The target is a DUF952 domain-containing protein from Pseudomonadota.

Target sequence: MKNKTYKVLTLEEWDKAQKSGSIITTLDQKDGFVHLSNASQLSATLSLYFSTQEKVILLQLEQSMIDKNLKFEAPMQPNKRLGKFPHFYDDLKTNMVLKIWHLERTAFNLPEEVLLQAENT

Starting minibinder, 69 residues: QRTRYTHLVVYLPDEAGGEVVVVLQIAKYPDGRVRAWSAEAEENLEELTPEQREHYREARRAAIRAARQ

This is the structural model for those sequences.
């Protein structure tokens, strides 16, 4: 019933995360928190930041493991995005992942359950 | 018969030269109805200027017309 939280990674980023056990991108390291999305934010995230990727990895996180360390904040350099985004202020581990989808560029159609959650907001 | 989804990236300019990006989800339902909306825009309408809201409405209308053709 509560909002669900997602992370988008390139294939390389997901491979690195699986080897290290920690999910963190170069941008996350620079900013000091893990950048996440809710369902309504994913389409623009994919379109703006992942448009050149042939495939991406979409992770749904186990909400009960992350809620304590989430803050909803405006982007640090907010030029083109509306709203506030979930930022995770701790080490995001691969064992905190609930669901994994492999999405292809030509069909960056979000999984139906994600689309339904976005519609209900 | 299933709802069919497509999407469209939309840029919403303002008079100051800024812009905001949203993605319109476009749904064509089995009964023939068409819906075009952005959850980000709808959740944050107060962050849009009047000009940006008008551009958003125009983009929705255009997407609905295109989907019905």
């Amino acid at each position: 019933m509560k909002n669900k939280t997602y992370k988008v990674l390139t294939l390389e980023e997901w491979d690195k995360a699986q080897k290290s056990g920690s999910i963190i991108t170069t941008l996350d390291q620079k900013d000091g928190f893990v950048h996440l999305s809710n369902a309504s934010q994913l389409s623009a995230t994919l379109s703006l930041y992942f448009s050149t990727q042939e495939k991406v990895i979409l992770l749904q996180l186990e909400q009960s493991m992350i809620d304590k360390n989430l803050k909803f904040e405006a982007p640090m350099q907010p030029n083109k995005r509306l709203g506030k985004f979930p930022h995770f202020y701790d080490d995001l581990k691969t064992n905190m992942v609930l669901k994994i989808w492999h999405l292809e560029r030509t069909a960056f159609n979000l999984p139906e359950e994600v689309l339904l959650q976005a519609e209900n907001t | 018969q299933r709802t069919r989804y497509t999407h469209l990236v939309v840029y919403l300019p303002d008079e100051a030269g800024g812009e905001v990006v949203v993605v319109l989800q476009i749904a064509k339902y089995p009964d023939g109805r068409v819906r075009a909306w952005s959850a980000e825009a709808e959740e944050n309408l107060e962050e849009l200027t009047p000009e940006q809201r008008e551009h958003y409405r125009e983009a929705r209308r255009a997407a609905i017309r295109a989907a019905r053709q």

The site comprises two helical stretches of the target, around S40 to L48 and E112 to E119, and a loop running from K80 to G83. The binder meets it with three strands and a helix, and binder V21 forms a backbone-to-backbone hydrogen bond with target K80. All structures here are computed, and every verdict on binding is a prediction drawn from the modeled interface, not a measurement. Each mutant is made from, and compared with, the best design so far, called the incumbent.

## Mutant 1: V20E

Binder V20, on strand 2, rests against target L82. With glutamate there, the mutant is predicted to bind worse, and the starting design stays. No reliable pose emerges, but a charge is plausibly a poor neighbor for the leucine.

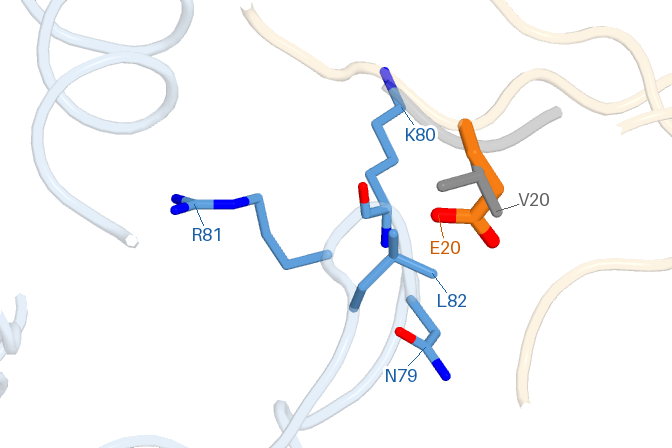
V20E beside target N79 to L82, with the old side chain gray, the new one orange and target residues blue. Each close-up shows one of several predicted models, with close polar atoms joined by dashes; the text counts only contacts that most of the models share.

## Mutant 2: E19V/E40M

Binder E19, in a loop, grazes target N79 and K80, while E40 on helix 1 lies against target Q41 and forms a salt bridge with R81. The model finds this mutant far less likely to bind and cannot place it with confidence. Removing two acids near a basic loop may be the cause, though their effects cannot be separated.

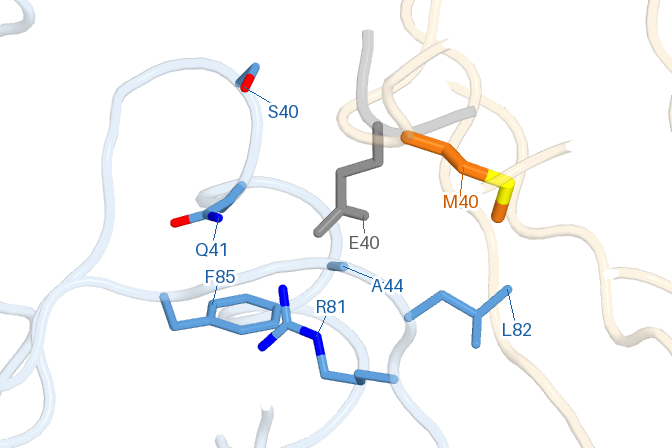
E40M with target S40, Q41, A44, R81, L82 and F85.

## Mutant 3: H7A

On strand 1, binder H7 makes only glancing contact with target F108 and N109. The alanine mutant is predicted to bind better and becomes the incumbent. A7 just reaches target S47, and binder E47 now leans on target L82. Dropping a bulky ring that contributes little contact may let the binder settle more comfortably.

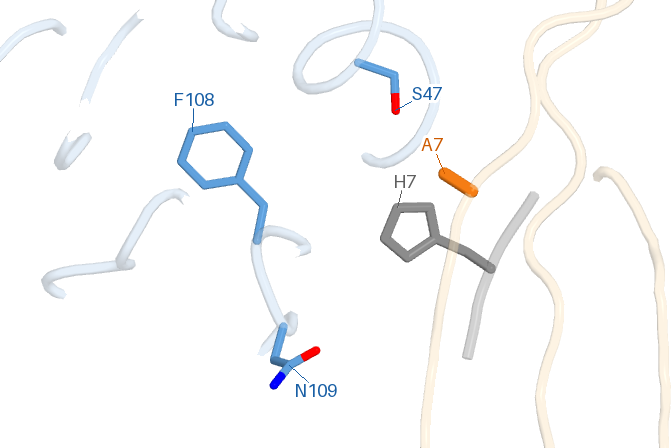
H7A with target S47, F108 and N109.

## Mutant 4: V23S

Binder V23, on strand 2, sits against target A44, S47 and L48. Serine makes binding less likely, by the model, and is not kept. S23 contacts only target S43. Binder Y5 gains contacts with target L116 and E119, but binder E43 and E47 lose theirs with target S40 and L82. In this background, serine seems to give up nonpolar packing without a local hydrogen bond in return.

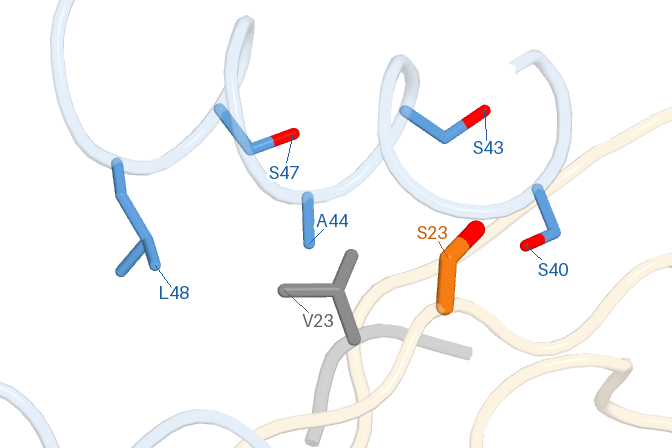
V23S with target S40, S43, A44, S47 and L48.

## Mutant 5: T6S

Binder T6, on strand 1, has no lasting contact with the target. The mutant is predicted to bind worse, so threonine stays. Binder A7 and V9 pick up target F108 and binder E43 meets T121, while E47 leaves target L82. Any effect is probably indirect, perhaps because serine favors a strand less than threonine does.

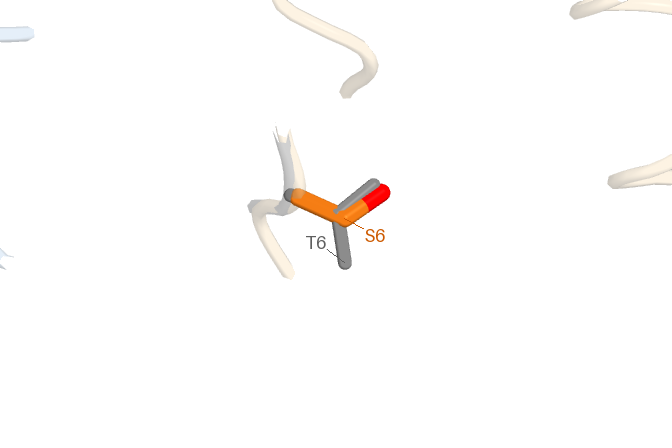
T6S, with the old binder laid onto the new pose and no target residue near enough to draw.

## Mutant 6: A39L

Binder A39, on helix 1, lies against target S40 and A118. By the model, the leucine mutant is less likely to bind. L39 keeps both neighbors and adds target T121, but binder R35 loses its salt bridge to target E119, and E47 comes off target L82. The extra bulk may push nearby parts of the interface apart.

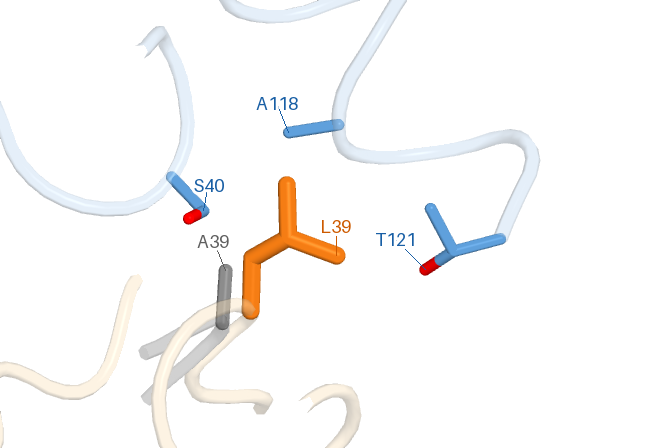
A39L with target S40, A118 and T121.

## Mutant 7: A41S

Binder A41, also on helix 1, only brushes target L82. With serine, the design is predicted to bind far worse, and its placement is uncertain. So faint a contact does not explain the size of the loss, although serine could unsettle the helix.

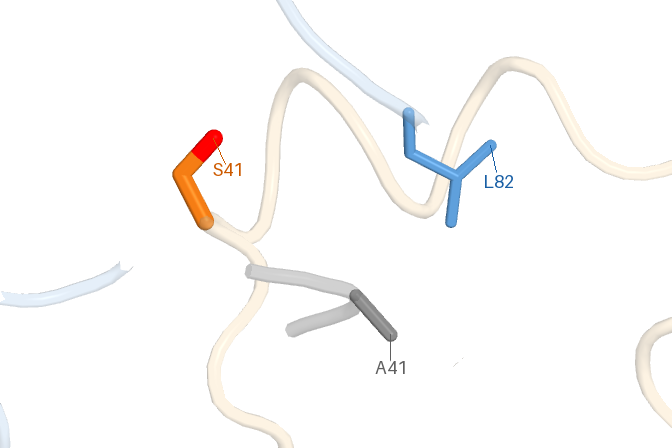
A41S near target L82, with the mutant laid onto the earlier design's pose.

## Mutant 8: V22I/L48F

Binder V22 on strand 2 lightly touches target L82, and binder L48, in a loop, packs against that same leucine. Enlarging both leaves the design far less likely to bind, by the model, with no dependable pose. Crowding around target L82 is one possible reason, and either substitution could be responsible.

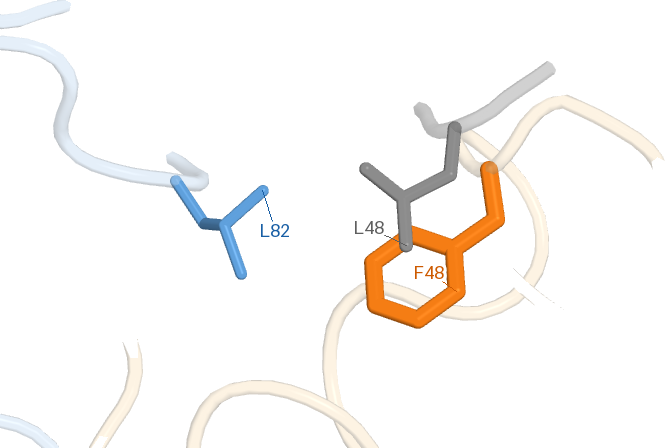
Binder L48F with target L82.

## Mutant 9: A7L

The incumbent's A7 is at the edge of contact with target S47. Leucine is predicted to bind worse, so alanine carries on. L7 reaches target S43, and binder Y5 gains a hydrogen bond to target E119, yet these additions do not pay off. Alanine now beats both histidine and leucine, suggesting that small size matters here.

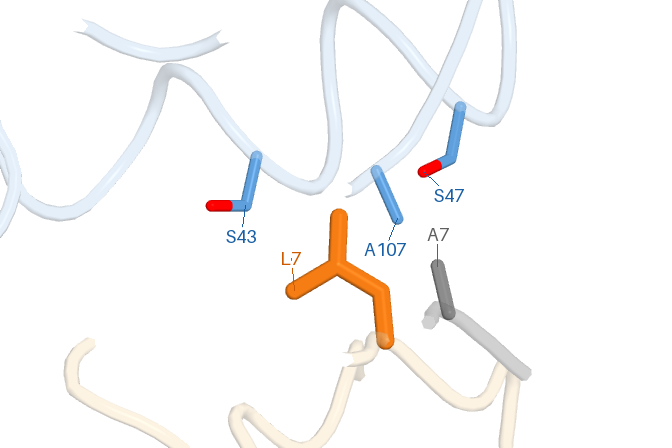
A7L with target S43, S47 and A107.

## Mutant 10: Y5R/Y11T

Both tyrosines are on binder strand 1, where Y5 rests on target L115 and Y11 has no regular target partner. The double mutant is predicted to bind better and takes over as incumbent, with H7A retained.

R5 lies along target L115 and L116 and forms a salt bridge with E119, while T11 stays off the target. Binder V9 now meets target S43, A44 and S47, as binder A39 and E43 let go of target S40, and E47 of L82. Arginine appears well suited, offering a nonpolar stem to the leucines and a charged tip to the acid, but its share of the gain is not isolated.

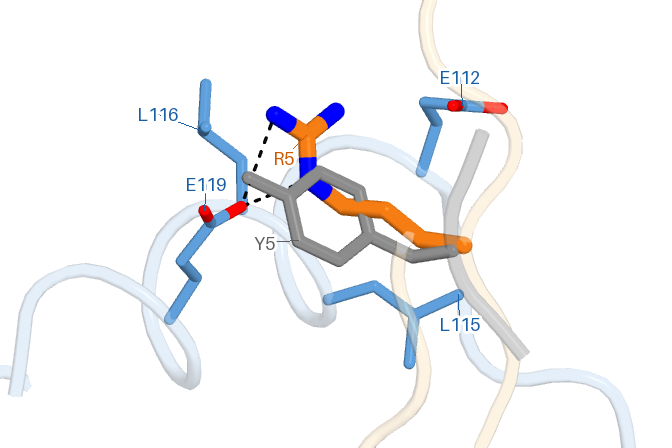
Y5R with target E112, L115, L116 and E119, the old binder laid onto the new pose.

## Mutant 11: T6S

In the new incumbent, binder T6 skims target L115. The serine mutant is predicted to bind about as well and is not adopted. S6 keeps the same faint contact. The penalty in mutant 5 therefore seems to depend on the surrounding sequence or pose.

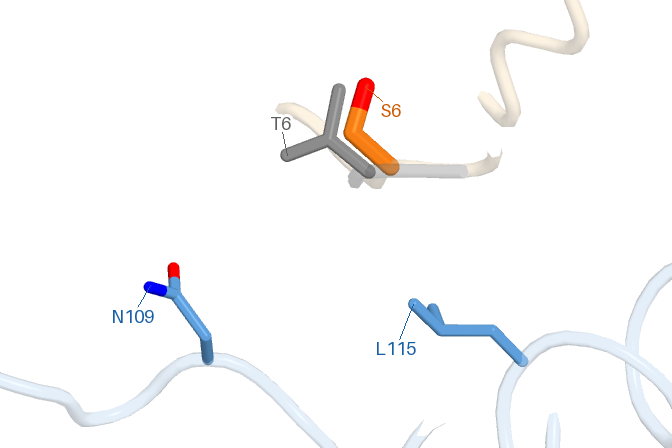
T6S with target N109 and L115.

## Mutant 12: R35M

Binder R35, on strand 3, forms a salt bridge with target E119. Methionine makes the design less likely to bind, by the model. M35 finds no steady partner, and binder Q25 loses its hold on target A118 and the E119 backbone, though R5 gains packing against E119. Losing a positive charge beside this acid is the likely cost.

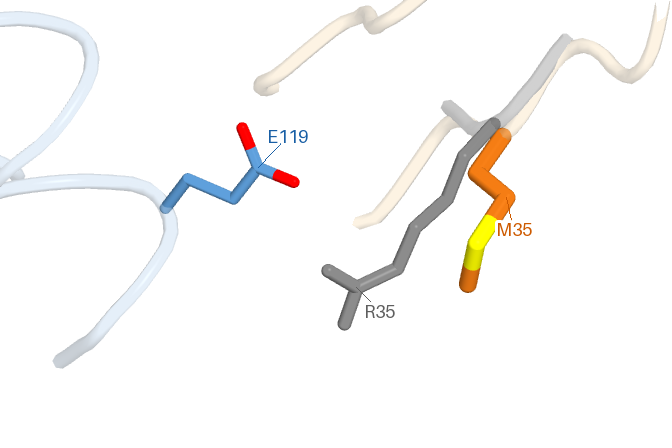
R35M with target E119.

## Mutant 13: V23T/A27V

On binder strand 2, V23 now packs against target S43 and A44, and A27 scarcely reaches target E119. The pair is predicted to bind worse and is dropped. T23 keeps target S43 and hydrogen-bonds to the backbone of S40 and A44, while V27 remains marginal. Binder V20 loses target L82, and Q25 loses target A118 and E119. These losses may outweigh the new bonds, but cannot be assigned to either substitution.

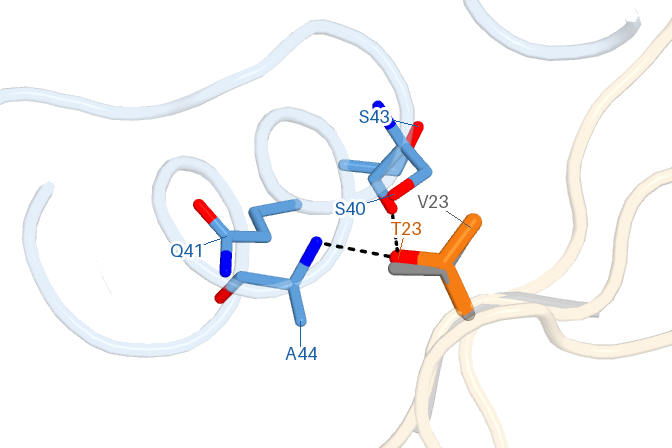
V23T with target S40, Q41, S43 and A44.

## Mutant 14: L48Q

The binder's loop residue L48 leans on target L82. Predicted binding is essentially unchanged with glutamine, and the incumbent keeps leucine. Q48 touches the same residue, and binder E47 gains a hydrogen bond to the backbone of target G83. Glutamine's methylene groups may supply enough of the packing.

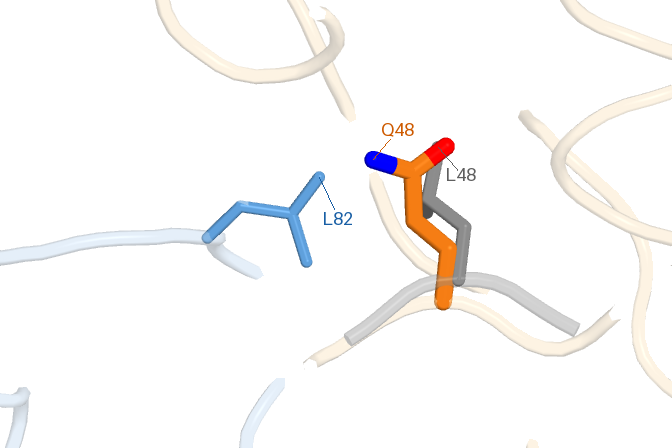
Binder L48Q with target L82.

## Mutant 15: Q25I

Binder Q25, on strand 2, touches target A118 and hydrogen-bonds to the backbone of E119. The isoleucine mutant is about as likely to bind, by the model, so Q25 remains. I25 packs against both residues, binder E47 regains target L82, and W37 loses target E119. Added packing seems roughly to offset the lost contacts.

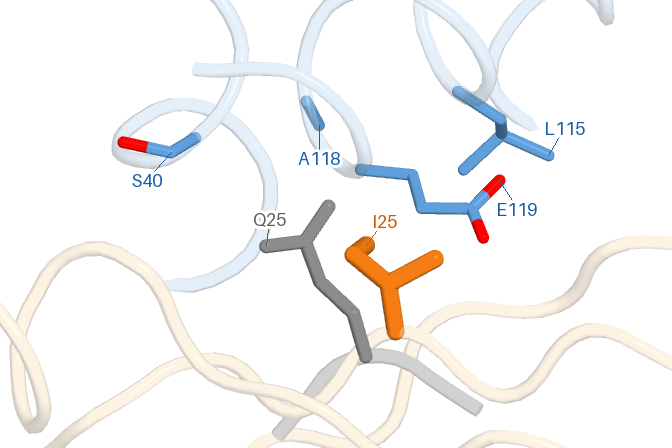
Q25I with target S40, L115, A118 and E119.

## Mutant 16: V23S

Binder V23 sits against target S43 and A44, in an incumbent that has acquired Y5R/Y11T since mutant 4. This time serine is predicted to bind better, and it is carried forward.

S23 hydrogen-bonds to the backbone of target S40 and A44. Binder V20 gains target K80, E40 gains target Q41, and Q25 moves its hydrogen bond from the backbone of target E119 to that of L115. The strand 1 substitutions may have positioned the sheet so that the hydroxyl finds partners it lacked before. Threonine makes the same bonds in mutant 13, so its extra methyl group or the accompanying A27V may account for that result.

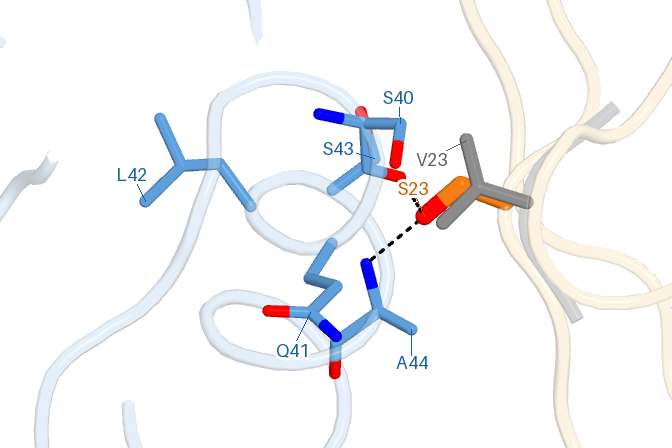
V23S with target S40 through A44.

## Mutant 17: W37N/L48W

Binder W37, on strand 3, lies against target E119, and binder L48 against target L82. By the model, this mutant is far less likely to bind. N37 hydrogen-bonds to the E119 backbone, and W48 stays on L82. Strand 2 gains some contacts, but binder V21 loses its packing against target K80, E19 its salt bridge to K80, and Q25 its bond to target L115. Removing one large ring, adding another, or both may disturb the strand's seating.

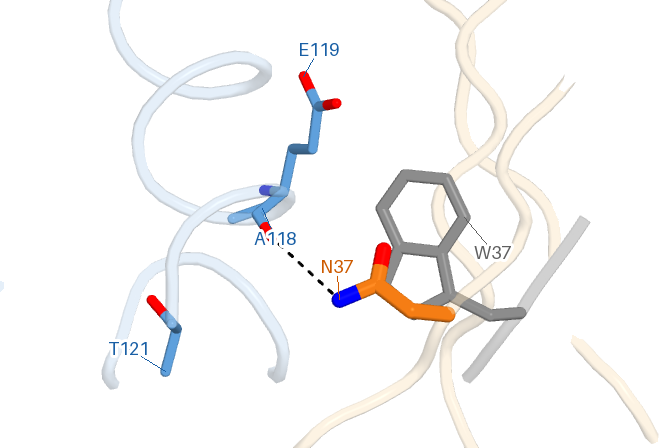
W37N with target A118, E119 and T121.

## Mutant 18: E40Y

Binder E40 touches target Q41 and pairs with the charge of R81. Tyrosine is predicted to bind far worse. Y40 contacts target S40, Q41, A44 and L82 and hydrogen-bonds to the L82 backbone, but the salt bridge is gone and the pose shifts. Despite some gains elsewhere, binder R5 comes off target L115, and V9 off target S43 and S47. Lost charge pairing and a ring that displaces the binder probably both contribute.

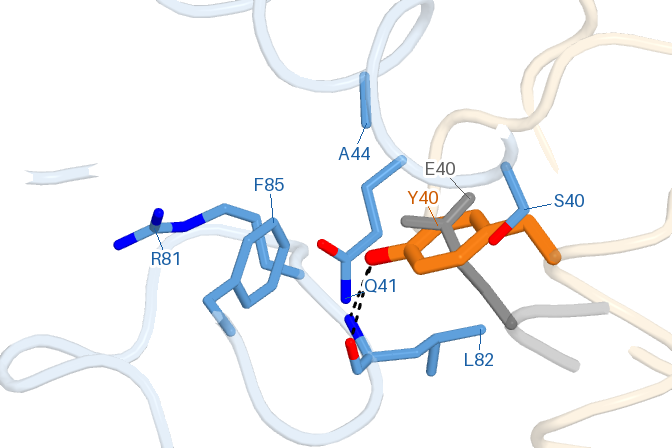
E40Y with target S40, Q41, A44, R81, L82 and F85.

## Mutant 19: V21I/E40M

Binder V21, on strand 2, packs against target L48 and K80 and shares a backbone hydrogen bond with K80, while E40 engages target Q41 and R81. The model makes this pair much less likely to bind, and the incumbent stands.

I21 keeps the backbone bond but trades packing on target K80 for A44. M40 touches target Q41 and A44 with no salt bridge, and binder E19 and V20 also lose K80. All three mutants that replace E40 fare far worse, which points to its charge, although V21I may add to the loss here.

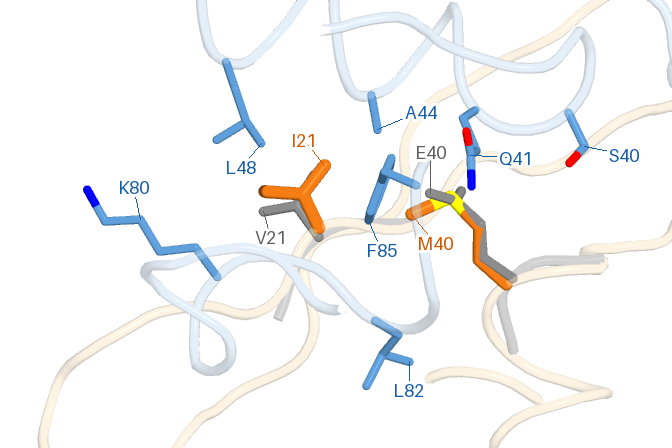
V21I/E40M with target S40, Q41, A44, L48, K80, L82 and F85.

## The final design

The best design is mutant 16, which carries Y5R/H7A/Y11T/V23S. It is predicted to bind far better than the start, and its interface is modeled with confidence.

Final sequence: QRTRRTALVVTLPDEAGGEVVVSLQIAKYPDGRVRAWSAEAEENLEELTPEQREHYREARRAAIRAARQ

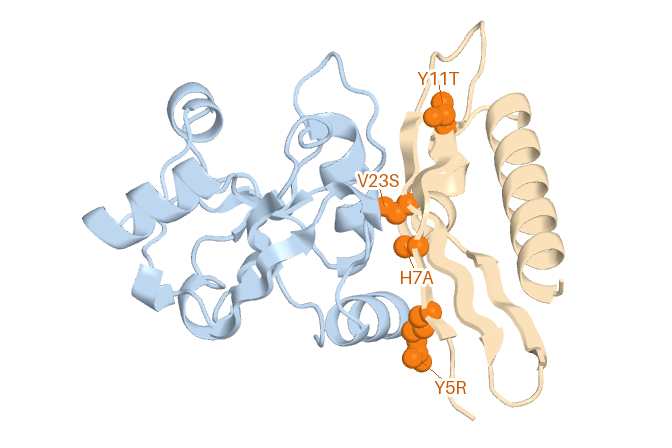
The final complex, with the target pale blue, the binder pale orange and side chains that differ from the start as orange spheres.

## What the target wants

The predictions favor complementary charges on both sides of the site. The target's basic loop takes acids, with binder E40 pairing with R81 and E19 with K80. Its acidic helix takes bases: binder R5 bridges target E112 and E119 while covering L115 and L116, and arginine does better than methionine at binder position 35. Binder Y29 and W37 add aromatic packing against target E119.

In between, the model prefers compact side chains. These are alanine at binder position 7, V9 against target S43 and S47, and V21 against target L48, with its backbone bonded to K80. Serine at binder position 23 bonds to the target backbone, but is favored only with Y5R/Y11T in place. Binder V22, N44, E47 and L48 surround target L82. There is some latitude at binder position 48, which accepts glutamine, and at 25, which accepts isoleucine.

The predictions argue against replacing binder E40, adding bulk at positions 7 or 39, and placing glutamate at 20 or serine at 41. Aromatic residues at binder position 48 also look risky, though they appear only in double mutants. Larger side chains often make more local contacts here while predicted binding falls, so a substitution is best judged by its effect on the whole interface.